A tyrosine on one of the target's helices marks this site, offering both an aromatic face and a hydroxyl beside a stretch of aliphatic and charged side chains. The target is an F-box domain-containing protein from malvids, possibly just one domain of it, and the binder is a 72-residue helical minibinder. Every structure and every effect on binding described here is a computed prediction, not a measurement.

Target sequence: MGWELGPDWTELTQECLLDIFSRLSLEERWTGPMFVCKTWMNGCQDPSLNLVFDLETKFQSLPGSLSCWWSPEFGDKIDSVLRSVVDWSQGGLKEVRVSHCTDSSISYVAERCPNLEVLSVKYCPKVTDDSMLKIALMCPNLKELDISFSYKISCVCVDMVGKSCKSIQTFKRNLMDPAEVTKSVPSNYVEDPSIFLIYGNIDAYVIGKHMHQLKHLELRFSTLSNNGLAQLCEGCSNLEYLDLCGCNKLTSDGVTNSISNLKHLKEIKKPSFPAFII

Starting binder: MTKKQKKLRKKLRKKLKKKAKKEAKKGGTPSDVFLEVLKEELKKDPNLDLDVSLDVLREFLTFSVFYGSFDD

Here is the predicted structure of the unmutated complex.
Amino acid sequence: MGWELGPDWTELTQECLLDIFSRLSLEERWTGPMFVCKTWMNGCQDPSLNLVFDLETKFQSLPGSLSCWWSPEFGDKIDSVLRSVVDWSQGGLKEVRVSHCTDSSISYVAERCPNLEVLSVKYCPKVTDDSMLKIALMCPNLKELDISFSYKISCVCVDMVGKSCKSIQTFKRNLMDPAEVTKSVPSNYVEDPSIFLIYGNIDAYVIGKHMHQLKHLELRFSTLSNNGLAQLCEGCSNLEYLDLCGCNKLTSDGVTNSISNLKHLKEIKKPSFPAFII
Amino acid sequence: MTKKQKKLRKKLRKKLKKKAKKEAKKGGTPSDVFLEVLKEELKKDPNLDLDVSLDVLREFLTFSVFYGSFDD
């Protein structure tokens, strides 16, 4: 017996059903209530419940098989789910946090969700400049972008986001620890590692030039130089949080000098600097 | 725009157009084309005008995505 006091749940008002369903995650709605009856299915598909597509916690809590997560079939499933939520949102989708999807679903989001405010596409090797250019041009209200570990998204697309999305306050472009890359992803995940030499300083250049309202920046394991950081900090004077963990081309003096004029900085994660202290 | 900037812009457009034809025959992407061009130009001139270069590369990417080719 599914419910101990089994009244006819299908006769609840739409308002009551929406209140109940709003307390469930997307996955919880998809695994049960959606299949009970037509009234419950329609309630789960209500636009008010489909403003946020967030699978980030699920991907973090399930260190999946390397073959499972990276298969084309898995990518197709993620794309299909995201497209369904886009449709149910009726253009109201505001937040997408996803991994392992492709240009197919991200282009679909860009074309149908002009009010998008948050996009996180971590570990998306099949999301490229093709879909992300559309995001930059079609979603100008973007406030947060996380492209960490998605190496087919280039510095030119970051430049376009900076020019088009003037409300951006949070930007994340974390790279993997070079020592951990072969352990965390398939062996051919990065086709040309030399691209990271140009991403570091060119990303810093375009961020500093365009993202002046930026409050939160993460550039873990970036190859940016002291000069790149100095220029970035000059342009992003409103930064409150800066993560430079693993940025091995920076020096202690370089970091100190570059952040000295950041009046609003509340927290910084510095790269490790050599020391002979136990 | 200065004479040096106009010359760089013309040079980059020509390189991108030529390499785009070659990569299209091999099934390559617009990103493969402009990243290779950017790497080559930075090796030749570490003081490359990034404003002009990024302007041209954005133009190239935009036309490639929306029109299927880069054609000035």

That tyrosine is the target's Y205. The binder meets the site with its second and third helices. Each mutant is built on the parent sequence, meaning the best design so far, and compared with it. Substitutions are always in the binder.

The first mutant combines L to I at position 50 with L to N at position 54, and is predicted to perform far worse than the parent sequence. On the third helix, L50 rests against the target's I202 and Y205, and L54 against D159 and Y205. The mutant cannot be placed reliably, so its contacts are unknown. A branch near the backbone and a polar amide could each disturb the nonpolar cover around the tyrosine.

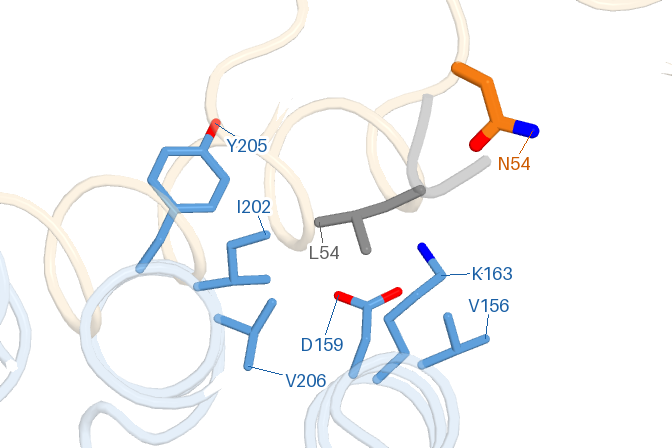
L to N at position 54, overlaid on the parent's pose near target D159, I202 and Y205, with the old side chain gray, the new one orange and target residues blue. Each close-up shows one of several predicted models, with close polar atoms joined by dashes; some don't hold up in repeat predictions, and the text doesn't count them.

With L to F at position 38 and V to W at position 65, the modelled complex seems much more loosely bound. L38, on the second helix, lies against target I198 and I202, while V65, on the third, touches D130 and L133. Both substitutions add bulk, so crowding is plausible, but no trustworthy pose shows where.

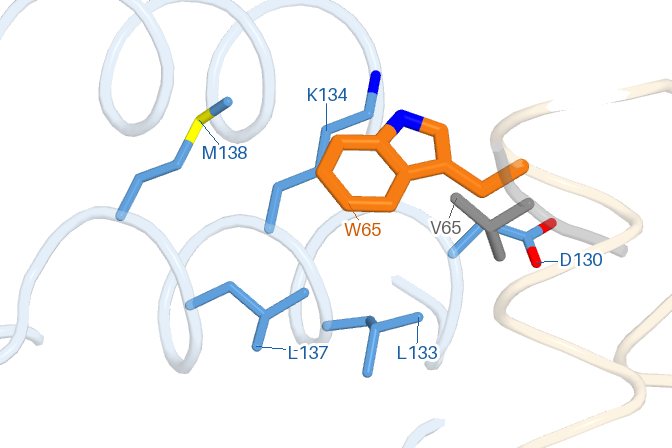
V to W at position 65, with target D130, L133 and K134.

The next mutant takes L to W at position 38 and V to S at position 65, and its predicted affinity falls. Its placement is also uncertain. Tryptophan may be too large beside the target's isoleucines, or serine too small and polar to cover L133.

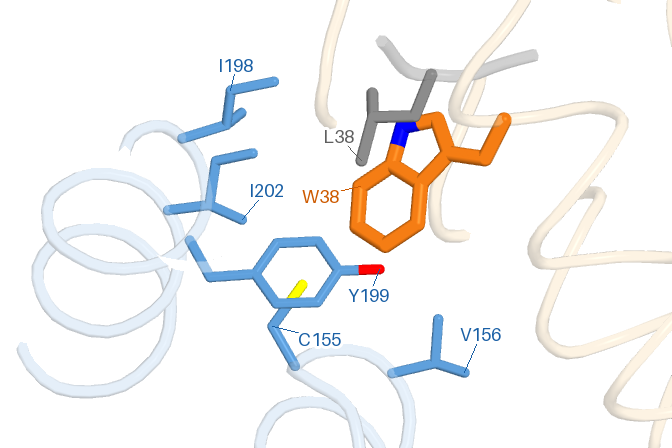
L to W at position 38, with target C155, I198 and I202.

Here is what D to E at position 51 and T to A at position 62 do: they lower predicted affinity. On the third helix, D51 hydrogen-bonds to target Y205 and forms a salt bridge with K209, whereas T62 only grazes L133 and M160. Glutamate keeps the charge but reaches farther, which might spoil that arrangement. Without a dependable pose, this remains a guess.

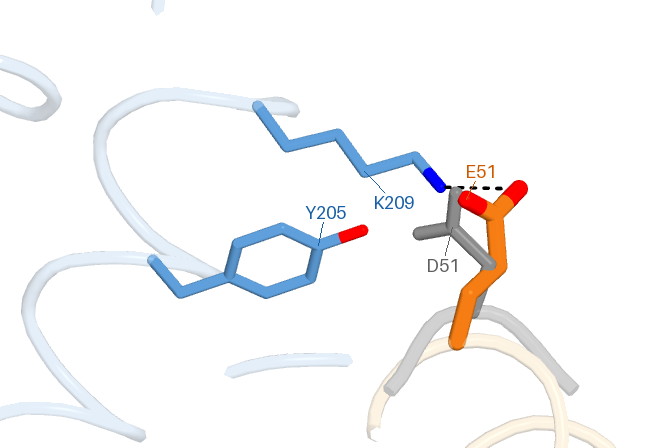
D to E at position 51, with target Y205 and K209.

Under L to V at position 50 and L to N at position 61, computed affinity moves sharply downward. Valine shortens the side chain facing target I202 and Y205, and asparagine puts a polar group where L61, on the third helix, lies against D129 and L133. No binding arrangement emerges clearly, but lost hydrophobic contact at either position is a reasonable inference.

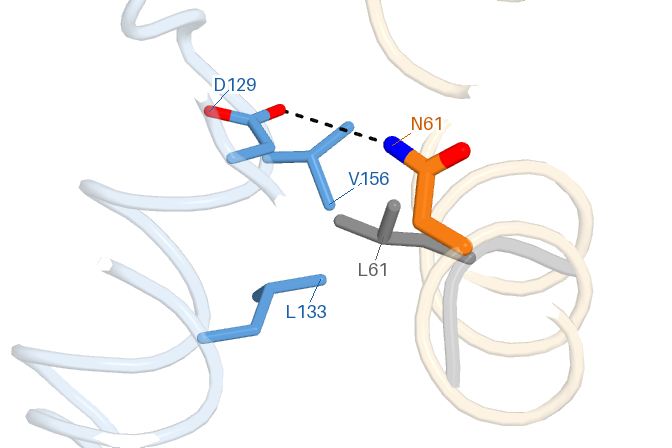
L to N at position 61, with target D129, L133 and V156.

A mutant with L to N at position 54 and L to F at position 61 is expected to perform far worse than the parent sequence. Its pose is unresolved. Phenylalanine stays hydrophobic but may fit poorly beside target L133. Asparagine at 54 has now appeared in both this setback and the first, which makes it a suspect without isolating it.

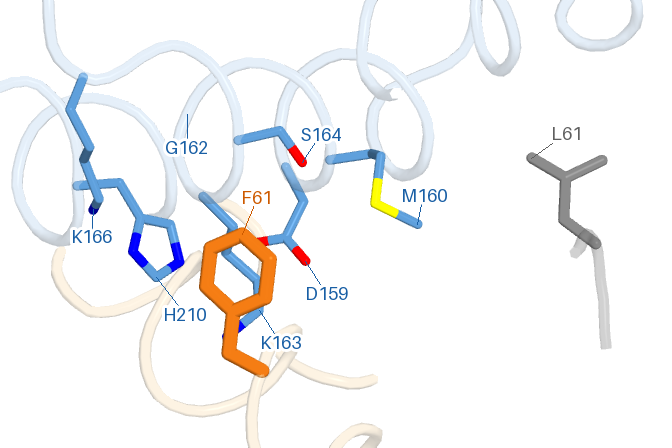
L to F at position 61, overlaid on the parent's pose, with target D159, M160 and K163 among the residues drawn.

With L to K at position 35 and L to F at position 38, the modelled complex seems more tightly bound. L35, on the second helix, sat against the target's polar S154, while K35 hydrogen-bonds to the backbone of K152, a sensible role for an amine beside a loop. F38 keeps contact with I202 and trades I198 for C155. The binder's S31 also switches its hydrogen bond from D129 to D130, F34 reaches D129, and D51 settles against Y205.

Both substitutions enter the parent sequence and share the credit. Since phenylalanine can fit at 38, tryptophan at 65 becomes the likelier cause of the second mutant's loss.

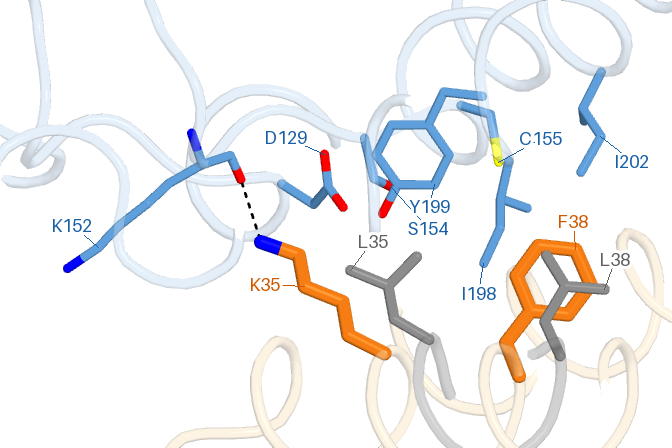
L to K at position 35 and L to F at position 38, with target K152, S154, C155 and I202.

The binder next receives R to G at position 58 and F to E at position 66, both on the third helix, and its predicted affinity falls. R58 formed a salt bridge with target D159 and lay along M160 and K163, despite sharing the latter's charge. Glycine merely brushes V156 and M160, and may weaken the helix. F66 covered the hydrophobic L133, L137 and M138, where glutamate finds no lasting contact. A new salt bridge from binder D55 to K163, which comes with D55 close to the like-charged D159, apparently cannot compensate.

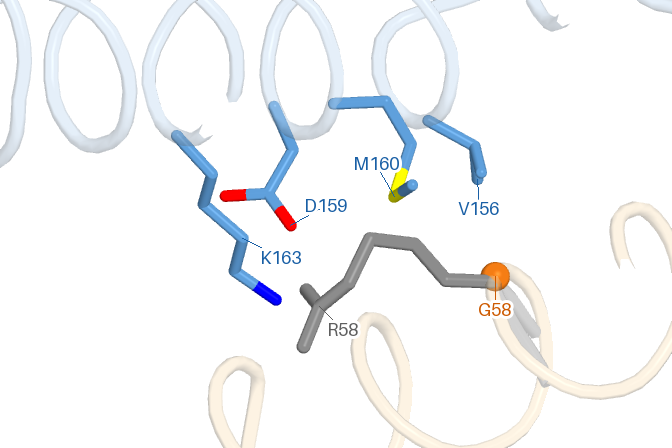
R to G at position 58, with target V156, D159, M160 and K163.

Together, K to E at position 43 and V to Y at position 65 lower computed affinity. Position 43, on the second helix, has no persistent target contact either way. Y65 lies against D129 and D130, giving up valine's contact with L133. The binder's L61 gains V156, but F66 loses M138 and S31 loses its bond to D130. The ring may displace its neighbours, although the charge reversal at 43 could also matter.

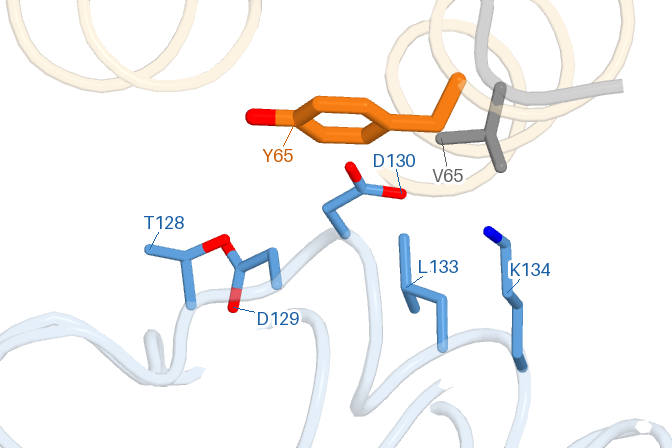
V to Y at position 65, with target D129, D130 and L133.

Under D to E at position 51 and L to I at position 57, predicted affinity moves downward. Isoleucine at 57, on the third helix, touches target V156 just as leucine did. E51 keeps the K209 salt bridge but loses both its hydrogen bond and its packing with Y205. This suggests that aspartate's shorter reach matters, and agrees with the earlier glutamate mutant.

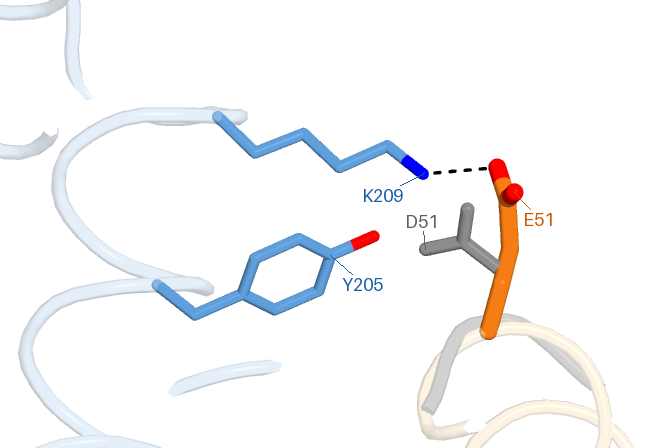
D to E at position 51, with target Y205 and K209.

The mutant with K to M at position 39 and L to K at position 54 is predicted to perform far worse than the parent sequence. K39, on the second helix, forms a salt bridge with target D192, hydrogen-bonds to S194 and touches I195. Methionine cannot replace those polar interactions. Lysine at 54 might seem a natural partner for D159, but no credible pose emerges to support such a pairing.

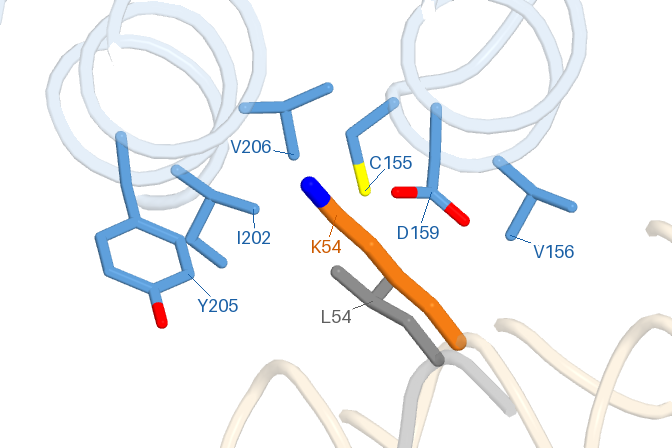
L to K at position 54, overlaid on the parent's pose near target V156, D159 and Y205.

With L to K at position 42 and L to T at position 54, the complex seems far more loosely bound in the prediction. L42, on the second helix, covers target I198, an unpromising partner for a charge. Threonine is shorter and more polar than L54, which rests against D159. The pose is doubtful, but every polar replacement at 54 has accompanied a large loss, perhaps because leucine also supports the binder's own fold.

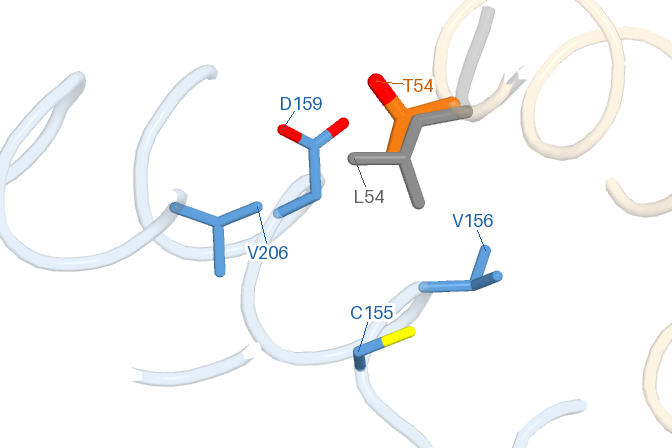
L to T at position 54, with target C155, V156 and D159.

The binder then takes A to K at position 24 and P to N at position 30, and its predicted affinity rises greatly. Position 24, on the first helix, stays clear of steady target contact. P30, on the second, only skimmed target D130, whereas asparagine's amide donates a hydrogen bond to it.

Nearby, binder D32 gains a salt bridge with K152 and K35 reaches I195, though E36 approaches the like-charged D192. The S31 bond to D130, the K35 bond to K152 and the F34 contact with S154 disappear. N30 is the more direct explanation, but an indirect contribution from K24 cannot be excluded. Both join the parent sequence.

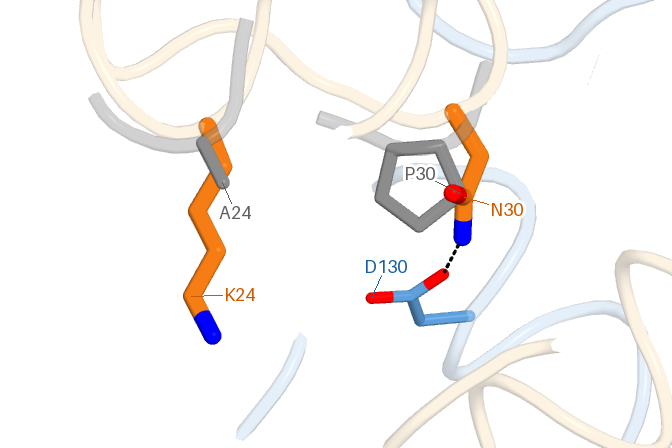
P to N at position 30 and A to K at position 24, with the old binder overlaid on the new pose and target D130 drawn.

Introducing D to A at position 32 and L to I at position 61 lowers predicted affinity steeply. Alanine forfeits the salt bridge to target K152, and I61 keeps L133 but exchanges D129 for V156. N30 loses its bond to D130, while S31, F34 and K35 return to earlier contacts. D32 may therefore help hold the second helix in its newer arrangement, although isoleucine could share the blame.

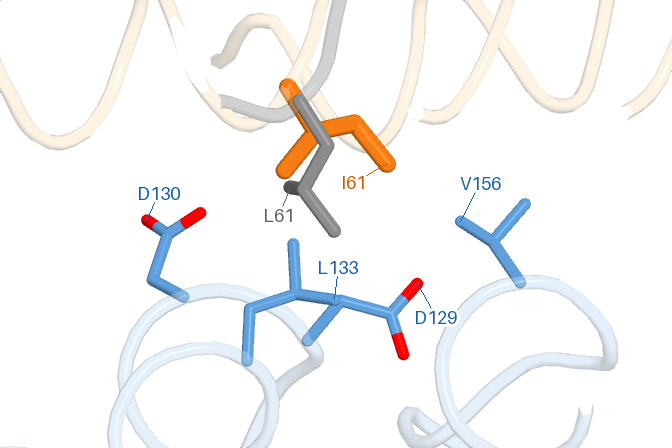
L to I at position 61, with target D129, L133 and V156.

The best design overall carries A to K at position 24, P to N at position 30, L to K at position 35 and L to F at position 38. It is predicted to bind far better than the starting binder, with a confidently modelled interface.

Final binder: MTKKQKKLRKKLRKKLKKKAKKEKKKGGTNSDVFKEVFKEELKKDPNLDLDVSLDVLREFLTFSVFYGSFDD

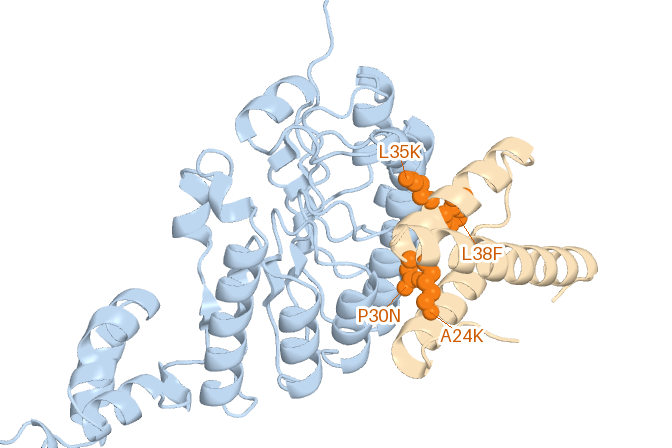
The final complex, with the target pale blue, the binder pale orange and side chains that differ from the start as orange spheres.

For this target, the predictions favor a hydrophobic middle with well-placed polar partners around it. The binder's F38 covers target C155, I198 and I202, L50 meets I202 and Y205, and F34 and L57 meet V156. L61, a compact V65 and an aromatic F66 gather around L133, with F66 extending to L137 and M138. Leucine is also favored at 42 and 54.

Around them, the predictions favor a hydrogen-bond donor at binder position 30 for target D130, an acid at 32 for K152, lysines at 35 and 39 for D192, aspartate at 51 for Y205 and K209, and arginine at 58 for D159. They argue against polar residues in the hydrophobic positions, branching near the backbone at 50 or 61, large rings at 65, a longer acid at 51 and removal of the salt bridges. Because substitutions always came in pairs, each of these preferences remains an inference.